The target is the transcription factor TFIIB cyclin-like domain-containing protein from Mesangiospermae, possibly a single domain of it.

Target sequence: MFVWNKSITPCRRSTISVAAAVIYIISQLSDERKLLKDISLATGVAEGTIRNSYKYLYPYVSRLIPSWYAKEEDLKNLSSP

Starting antibody Fv, with VH and VL each numbered sequentially: VH: EVQLQQSGPELVQPGASVKISCKTSGYAIVDLAIHWVKQSHGKSLEWIGGILSVIGATSYKQSFKDKATLTVDKSSSTAYMELNSLTSEDSAVYYCATPQGGYWGQGTLVTVSA VL: DILLTQSPAILSVSPGERVSFSCRASQSVRKRLHWFQQRINGSPRLLIEYASQSVSGIPSRFSGSGSGTDFTLTINSVESEDIADYYCQQDYSKPTTFGSGTKLEIK

Predicted complex (target, then binder):
């Protein structure tokens, strides 16, 4: 069971697949957006697995991403899962 | 369980530098982001900055931009804060913490004296 | 920077009493206001996040309310272990900031 933060519901996803999905979120919020396939190649995690973890994390992005990295209004620019 | 274990207290001379470590353990996402907080003299807490360990991105409160340097060693799950050019105003307890403060280190006392 | 003003500086109450801590922000932080407890010689401990959401492992006697600029932390029946300093923190705007704190004393 993966536990991210006291305030996030524990999940059964692997640490590497969750990390890859976080990198994907961070990439979308940066000046250098990466395609899902680029993240998949860099991490070794299948695109489908990243997409599934992304769907799980998406409701919690405001808790996952520090406000100093991206403002809440910028989080609305994330791709729909 | 998630734990943040900080390095021990430091007694240093003015003008010196100190490097505080914060080792994380457990299954939490502490490897993704670490915040650093200063608490002077049992007073209120002051955010220094944070680091996203996955990409090494840092952000600093403006007043700490030339004072603190945040780094991370992902292979050891250890975050570091280096404070340079120490003065008596830097004497404080320093904490590492996860985003939103769900987990905190035990604190590291830094005392700057001649 | 968003200033968080906590009042009063000291609350002195008897065991079993209800107590409320006030935190006021200089501009709206919406619901991004969090409450911490710090016992003497201890690290801060998250009590309430996002103004009113409970945190795992925190006694149910702790609750929070408010949004925008005015926020309240409440202990519905104070226990002796609640002797501590209490801080609010906003993470709506960089830099993230903390209130000046309210000390809770038990008579």
């Amino acid at each position: 069971m993966f536990v991210w933060n006291k305030s996030i519901t524990p999940c059964r996803r692997s640490t590497i697949s969750v990390a890859a999905a976080v990198i994907y979120i961070i990439s979308q919020l940066s000046d250098e957006r990466k395609l899902l396939k680029d993240i998949s190649l860099a991490t070794g995690v299948a695109e489908g697995t990243i997409r599934n973890s992304y769907k799980y994390l998406y409701p919690y992005v405001s808790r996952l991403i520090p406000s100093w990295y991206a403002k809440e209004e910028d989080l609305k620019n994330l791709s729909s899962p | 369980e998630v734990q943040l274990q900080q390095s021990g207290p430091e007694l240093v001379q003015p003008g010196a530098s100190v490097k505080i470590s914060c080792k994380t353990s457990g299954y939490a996402i502490v490897d993704l982001a670490i915040h650093w907080v200063k608490q002077s003299h049992g007073k209120s807490l002051e955010w220094i900055g944070g680091i996203l360990s996955v990409i090494g991105a840092t952000s600093y409160k403006q007043s700490f931009k030339d004072k603190a340097t945040l780094t991370v060693d992902k292979s050891s799950s250890t975050a570091y804060m280096e404070l340079n050019s120490l003065t008596s105003e830097d004497s404080a307890v320093y904490y590492c913490a996860t985003p939103q403060g769900g987990y905190w280190g035990q604190g590291t006392l830094v005392t700057v004296s001649a | 920077d968003i200033l968080l003003t906590q009042s009063p500086a000291i609350l002195s109450v008897s065991p079993g009493e209800r107590v409320s801590f006030s935190c006021r922000a200089s501009q709206s932080v919406r619901k991004r206001l969090h409450w911490f407890q710090q016992r003497i010689n201890g690290s801060p401990r998250l009590l309430i996040e996002y103004a009113s959401q409970s945190v795992s492992g925190i006694p149910s006697r702790f609750s929070g309310s408010g949004s925008g600029t005015d926020f309240t932390l409440t202990i519905n029946s104070v226990e002796s272990e609640d002797i501590a300093d209490y801080y609010c923190q906003q993470d709506y705007s960089k830099p993230t900031t903390f209130g000046s704190g309210t000390k809770l004393e038990i008579k």

All structures and binding outcomes here come from computation, and none has been tested by experiment.

The first step, VH A33F + VH G102L, gives a poorer predicted binder than the starting design, which remains the template (the best design so far). VH Ala33, in CDR-H1, only grazes the target's Pro66, whereas phenylalanine lies against Ile65, Pro66 and Trp68. VH Leu102, in CDR-H3, finds little to touch. The antibody settles differently, and VH Ile29, VH Leu32 and VH Tyr103 lose their respective contacts with target Phe2, Trp4 and Lys6. The added bulk may cost more at the target's N-terminus than it gains locally.

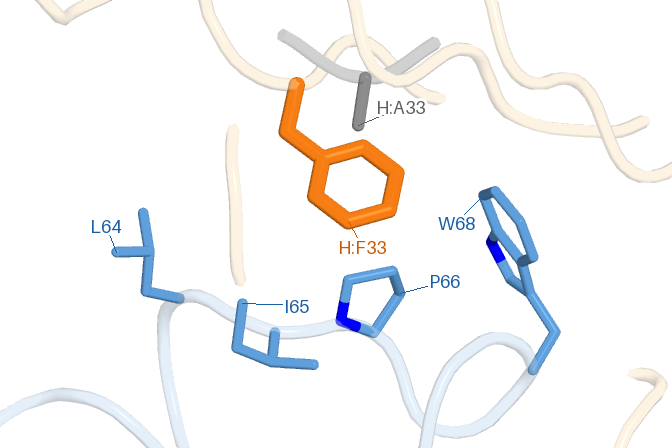
VH A33F beside target Ile65, Pro66 and Trp68, with the old side chain gray, the new one orange and target residues blue. Each close-up shows one of several predicted models, with close polar atoms joined by dashes; the text goes by what most predictions agree on, which may be fewer bonds.

With VH D31I + VH L52M, predicted binding is stronger, and this design becomes the template. VH Asp31 in CDR-H1 has no stable partner, but isoleucine nestles against target Phe2, Val18 and Ala19, a nonpolar patch better suited to hydrocarbon than to a carboxylate. In CDR-H2, VH Met52 keeps the leucine's contacts with Pro66, Trp68 and Tyr69 and also reaches Ile26. The wider hydrophobic coverage plausibly outweighs the contacts that VH Ile29 and VH Leu32 give up, though either edit could be responsible.

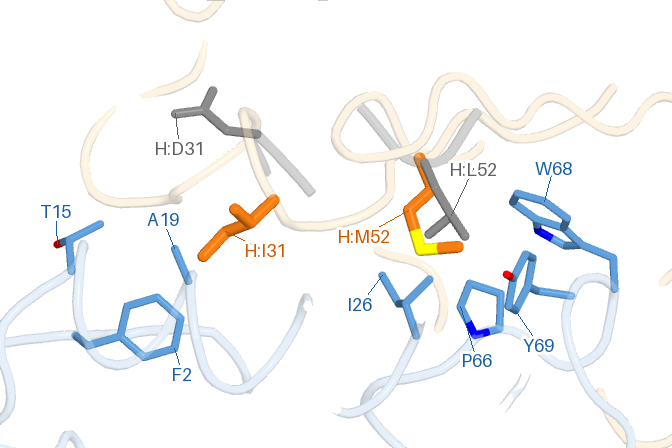
VH D31I + VH L52M with target Phe2, Thr15, Ala19, Ile26, Pro66, Trp68 and Tyr69.

VH I51M + VL Y50Q leaves predicted affinity about the same, so the template stays. Either side chain at VH 51 merely brushes target Trp68. In CDR-L2, VL Tyr50 rests against target Arg63, and glutamine largely gives up that contact. Small gains elsewhere, including a hydrogen bond from the VL Ser54 backbone to target Ser7, may compensate.

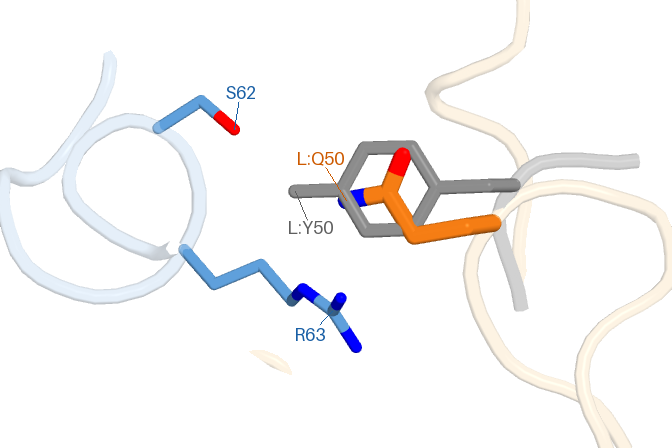
VL Y50Q near target Ser62 and Arg63.

Predicted binding is also essentially unchanged by VH Y27I + VL Y50E, and neither edit is kept. VH Tyr27 skims target Val3 and Trp4, and isoleucine has no lasting contact. VL Glu50 forms no salt bridge with Arg63, despite its charge. The antibody repositions, bringing VH Ala33 and VH Pro99 onto target Pro66 while breaking the VL Arg32 salt bridge to Glu72 and the VL Gln53 hydrogen bond to Arg63. Replaced twice without a net penalty, the VL Tyr50 ring appears dispensable.

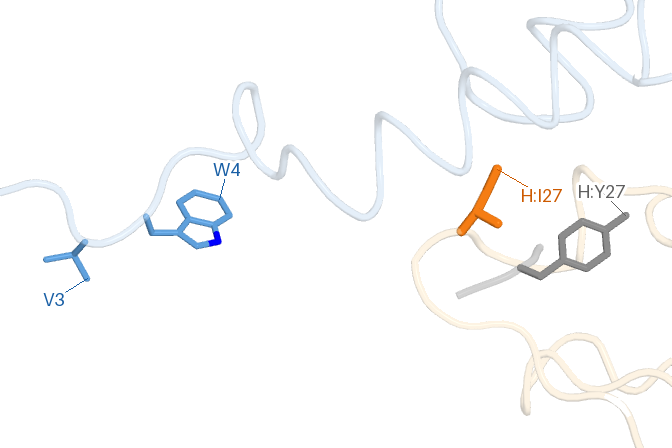
VH Y27I near target Val3 and Trp4.

VH S59V + VL K94F lowers predicted affinity. Both positions, in CDR-H2 and CDR-L3, touch target Trp68 before and after, so the more hydrophobic side chains find no new partner. Meanwhile, VH His35 loses its hydrogen bond to Trp68. A snug, partly polar arrangement may matter more to this tryptophan than extra nonpolar surface.

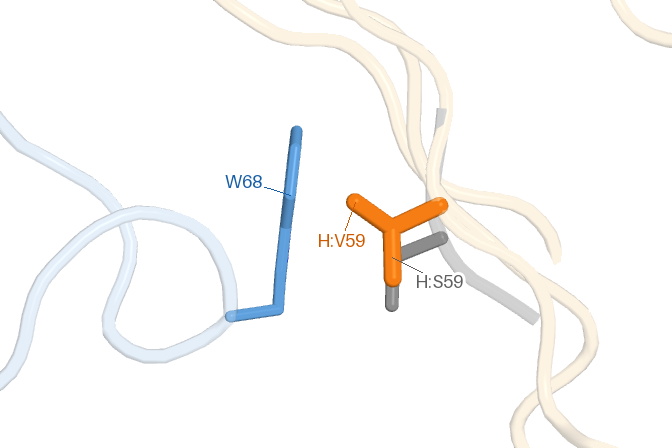
VH S59V beside target Trp68.

VH M52L + VH G102L makes a poorer predicted binder. The restored VH Leu52 touches the same target residues as methionine, and VH Leu102 has no steady partner. The binding geometry changes, and VH Ala57 leaves target Tyr69. Both designs carrying G102L have moved and fared worse, which suggests that CDR-H3 needs the small size or flexibility of glycine, although the edit is never made alone.

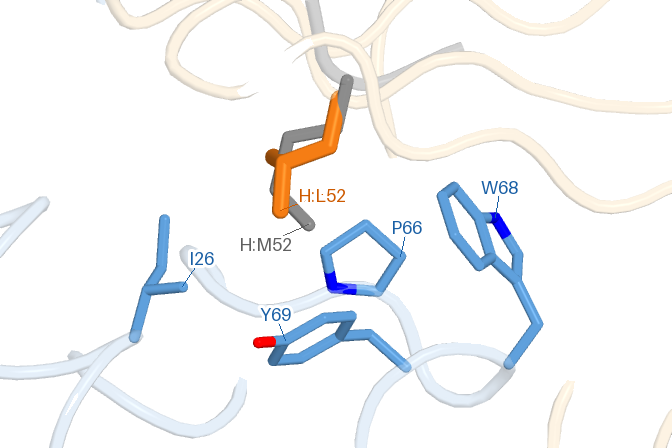
VH M52L among target Ile26, Pro66, Trp68 and Tyr69.

Predicted binding is far weaker with VH G50F + VL E49N. No reliable bound arrangement emerges, so only the old contacts offer clues. VH Gly50 sits at the edge of target Trp68, where a phenyl ring may not fit. VL Glu49, a framework residue, hydrogen-bonds to target Ser7 and forms a salt bridge with Arg63, a pairing that the shorter, neutral asparagine cannot reproduce.

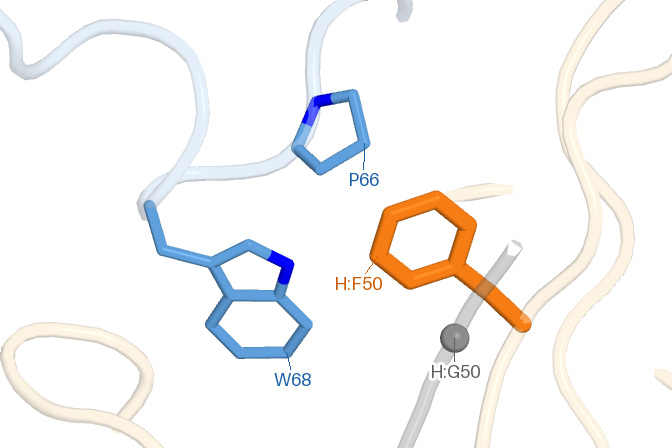
VH G50F near target Pro66 and Trp68.

VH V54I + VH T58S yields a better predicted binder and becomes the template. VH Val54 in CDR-H2 touches only target Ile23, while isoleucine, one carbon larger, spans Ala19, Val22 and Ile23 along a hydrophobic helix face. VH Ile31 also picks up Thr15, and VH Met52 lets go of Tyr69. VH 58 is marginal to Trp68 as either threonine or serine, so fuller packing at VH 54 is the likelier explanation, though the edits are not separated.

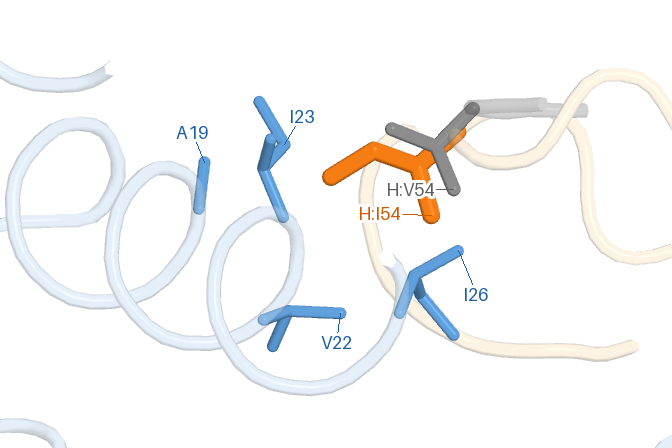
VH V54I against target Ala19, Val22, Ile23 and Ile26.

Against this template, VH A57K + VH P99T has lower predicted affinity. VH Ala57 lies against target Trp68, but lysine meets Tyr69 instead. VH Thr99 reaches Arg63, where the CDR-H3 proline had no regular partner. The antibody moves, separating VH Ile31 from Ala19, VH Leu32 from Phe2 and VH Val2 from Val3. Losing proline's backbone constraint could contribute to this disturbance, as could the long lysine.

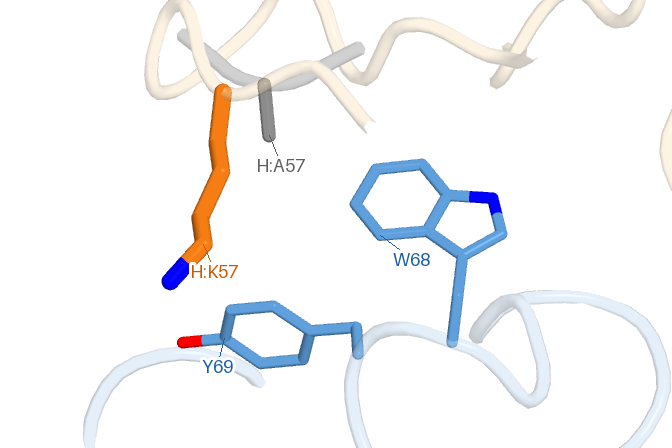
VH A57K beside target Trp68 and Tyr69.

VH L32Y + VH P99T weakens predicted binding. VH Leu32 in CDR-H1 lies against the target's aromatic Phe2 and Trp4, and tyrosine abandons both for Leu64. VH Thr99 again touches Arg63. In the altered complex, VH Ile31 loses Thr15 and Ala19 and gains Leu64, suggesting that CDR-H1 has slid out of a more favorable seat.

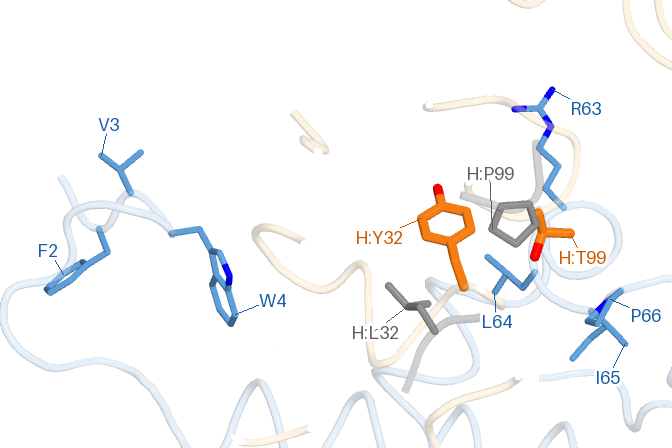
VH L32Y + VH P99T with target Phe2, Val3, Trp4, Arg63, Leu64, Ile65 and Pro66.

The design with VH L32Y + VL T96P is a poorer predicted binder too. Neither residue at VL 96, in CDR-L3, makes a consistent target contact. VH Tyr32 again trades Phe2 and Trp4 for Leu64, and the antibody moves so that VH Ile31 leaves Thr15 and Ala19. Seeing the same rearrangement with a different companion edit points to the tyrosine as the probable cause.

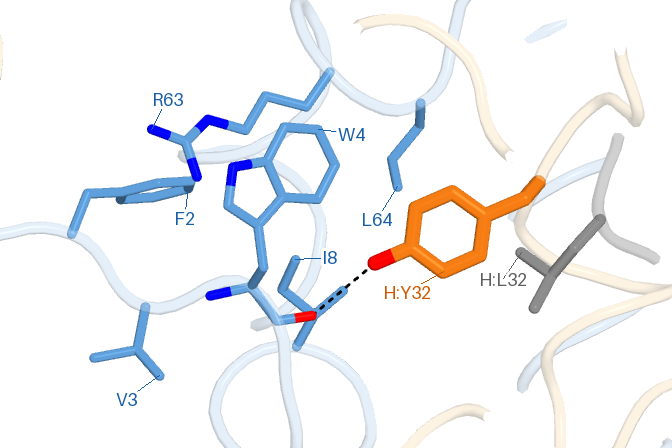
VH L32Y near target Phe2, Val3, Trp4, Ile8, Arg63 and Leu64.

Predicted affinity is much lower after VH I55Y + VH Y103G. VH Ile55 in CDR-H2 bridges target Ile26 and Tyr69, and tyrosine retains only Ile26. Glycine at VH 103 removes the CDR-H3 ring that lay against Lys6. The antibody reorients, and although VH Ile31 gains a backbone hydrogen bond with Phe2, it loses Thr15, Val18 and Ala19. Both ends of the VH contact surface seem to suffer.

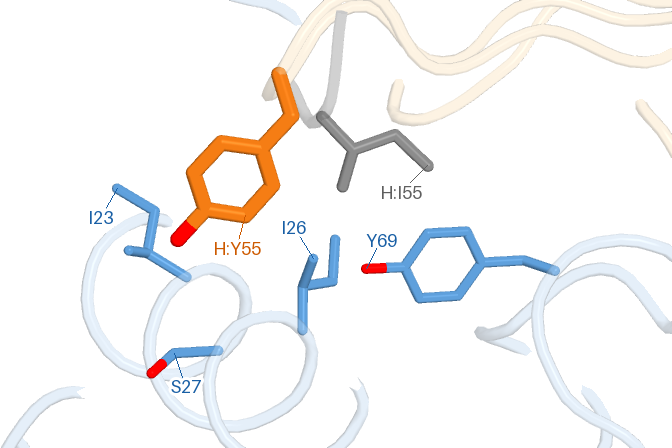
VH I55Y near target Ile23, Ile26, Ser27 and Tyr69.

VH L32R + VH I54L results in weaker predicted binding. VH Arg32 keeps target Trp4 but loses Phe2, and it brings a charge to a largely nonpolar site. VH Leu54 covers the same helix residues as isoleucine. CDR-H3 loses the hydrogen bond from VH Gln100 to target Asn5, along with the backbone hydrogen bond from VH Gly102 and the VH Tyr103 contact, both to Lys6. A looser hold on the target's N-terminal loop may explain the decline.

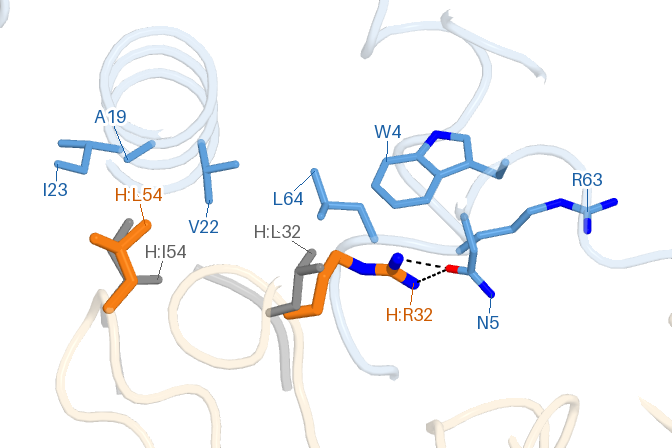
VH L32R + VH I54L with target Trp4, Asn5, Ala19, Val22, Ile23, Arg63 and Leu64.

VH L32M + VL D91Y produces a far poorer predicted binder. VH Met32 keeps target Trp4 and swaps Phe2 for Leu64. In CDR-L3, VL Asp91 hydrogen-bonds through its backbone to target Ser67, which tyrosine hardly reaches, perhaps because its bulk displaces the loop. The CDR-H3 hydrogen bonds to Asn5 and Lys6 also disappear. Every replacement of VH Leu32 has lost Phe2, so leucine's shape may matter as well as its hydrophobicity.

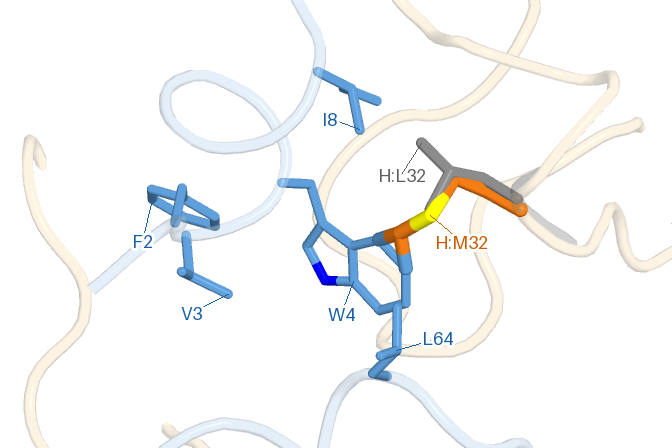
VH L32M near target Phe2, Val3, Trp4, Ile8 and Leu64.

With VH Y103R + VL D91E, predicted binding is much weaker. VH Arg103 replaces a ring lying against target Lys6 with a positive charge close to the lysine's own, which is likely to repel it. VL Glu91 preserves the backbone hydrogen bond to Ser67, so the arginine is the more obvious suspect. Contacts from VH Ile31 to Val22, VH Leu32 to Phe2 and VH Gln100 to Asn5 are lost as well.

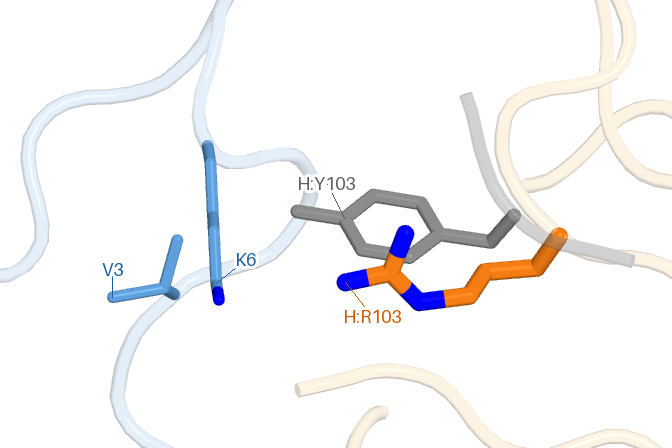
VH Y103R near target Val3 and Lys6.

VH I55Y + VL V55I sharply lowers predicted affinity. VH Tyr55 again holds Ile26 without Tyr69. VL Val55 in CDR-L2 rests against target Lys6, but isoleucine only brushes Ser7. The antibody changes position, taking VH Ile31 off Thr15, Val18 and Val22. Both I55Y designs dislodge VH Ile31, suggesting that the ring is too large, although both also remove a Lys6 contact.

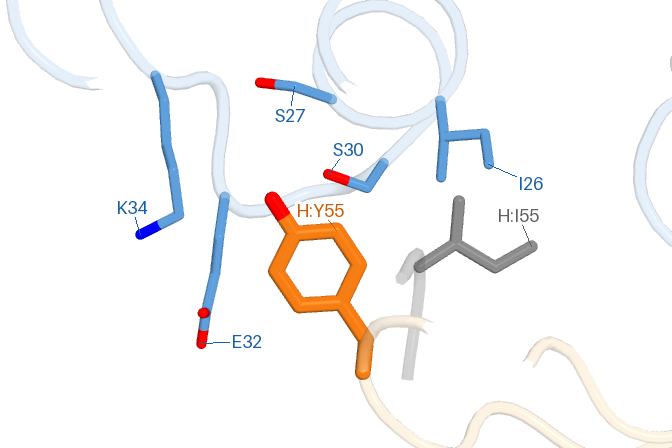
VH I55Y with target Ile26, Ser27, Ser30, Glu32 and Lys34, the old binder superimposed on the new pose.

VH M52K + VL V55K is a much poorer predicted binder, and its placement on the target is too uncertain to read contacts from. In the template, VH Met52 sits against target Pro66 and Trp68, where lysine would probably bury an unpaired charge. VL Lys55 would put a positive charge next to target Lys6. Either could be enough to upset the complex.

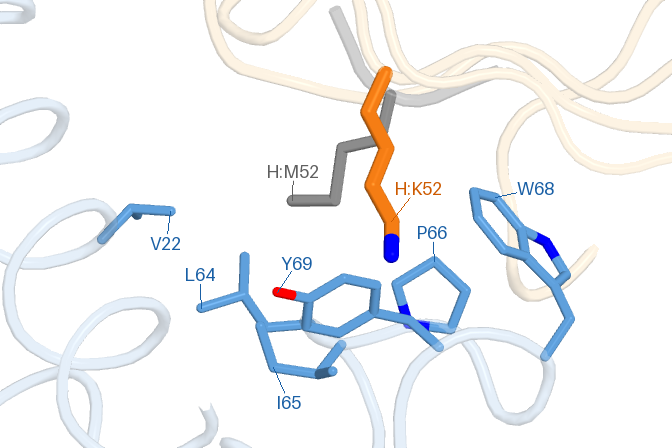
VH M52K, overlaid on the template's pose, near target Val22, Leu64, Ile65, Pro66, Trp68 and Tyr69.

Predicted binding is far weaker with VH Q100W + VL E49Q. VH Gln100 hydrogen-bonds to target Asn5 and touches Arg63. Tryptophan gives up Asn5, but hydrogen-bonds to the Arg63 backbone and spreads from Arg63 to Pro66. Neutral VL Gln49 loses both the Ser7 hydrogen bond and the Arg63 salt bridge. The antibody is displaced, and VH Ile31 leaves Thr15, Val18 and Val22. The tryptophan's broad contact apparently cannot make up for these losses.

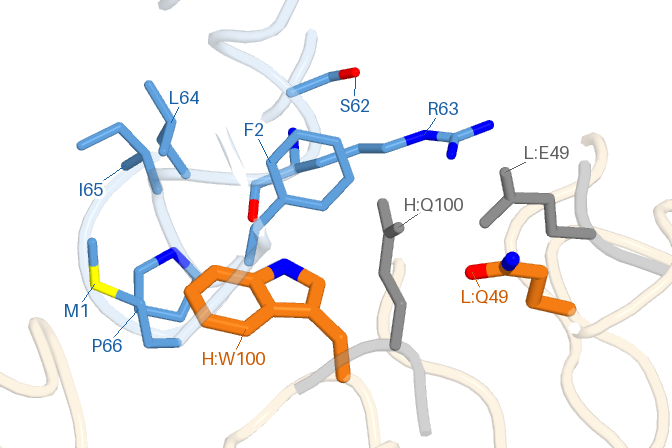
VH Q100W + VL E49Q with target Met1, Phe2, Ser62, Arg63, Leu64, Ile65 and Pro66.

The best design overall carries VH D31I + VH L52M + VH V54I + VH T58S. It is a far better predicted binder than the starting design, and confidence in its modelled interface is moderate.

Final sequence: VH: EVQLQQSGPELVQPGASVKISCKTSGYAIVILAIHWVKQSHGKSLEWIGGIMSIIGASSYKQSFKDKATLTVDKSSSTAYMELNSLTSEDSAVYYCATPQGGYWGQGTLVTVSA VL: DILLTQSPAILSVSPGERVSFSCRASQSVRKRLHWFQQRINGSPRLLIEYASQSVSGIPSRFSGSGSGTDFTLTINSVESEDIADYYCQQDYSKPTTFGSGTKLEIK

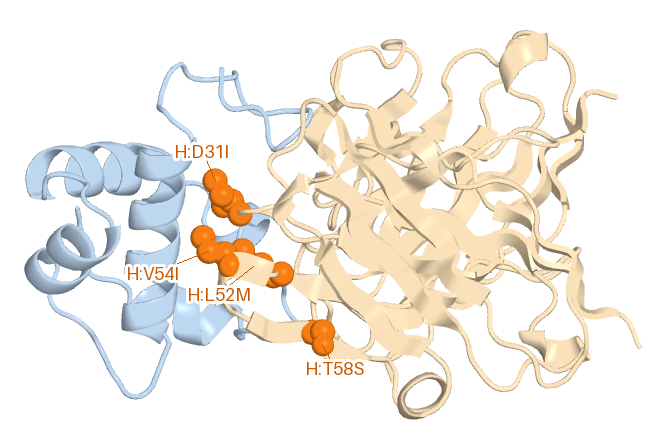
The whole final complex, with the target pale blue, the binder pale orange and side chains that differ from the start as orange spheres.

The predictions favor medium-sized aliphatic side chains on the target's hydrophobic surface. VH Ile31 covers Phe2, Thr15, Val18, Ala19 and Val22, and VH Ile54 continues along the helix to Ile23. VH Ile55 bridges Ile26 and Tyr69, VH Leu32 holds Phe2 and Trp4, and VH Met52 meets Pro66 and Trp68. Around Trp68, they favor keeping the hydrogen bond from VH His35, the contacts from VH Trp47 and VL Lys94, and small residues at VH 50, 57 and 59.

On the polar side, the favored arrangement has an acid at VL 49 for target Ser7 and Arg63, glutamine at VH 100 for Asn5, and the VL Asp91 backbone bonded to Ser67. Target Lys6 is met by uncharged partners: VH Gly102, VH Tyr103 and VL Val55.

Since the edits come in pairs, individual preferences remain inferences. The predictions argue against positive charge near target Lys6 or on the hydrophobic surface, against removing the charge at VL 49 or the proline at VH 99, and against larger aromatic residues at VH 32, 33, 50, 55 and 100 or VL 91. Added bulk often wins a local contact while costing established ones elsewhere, especially those of CDR-H1.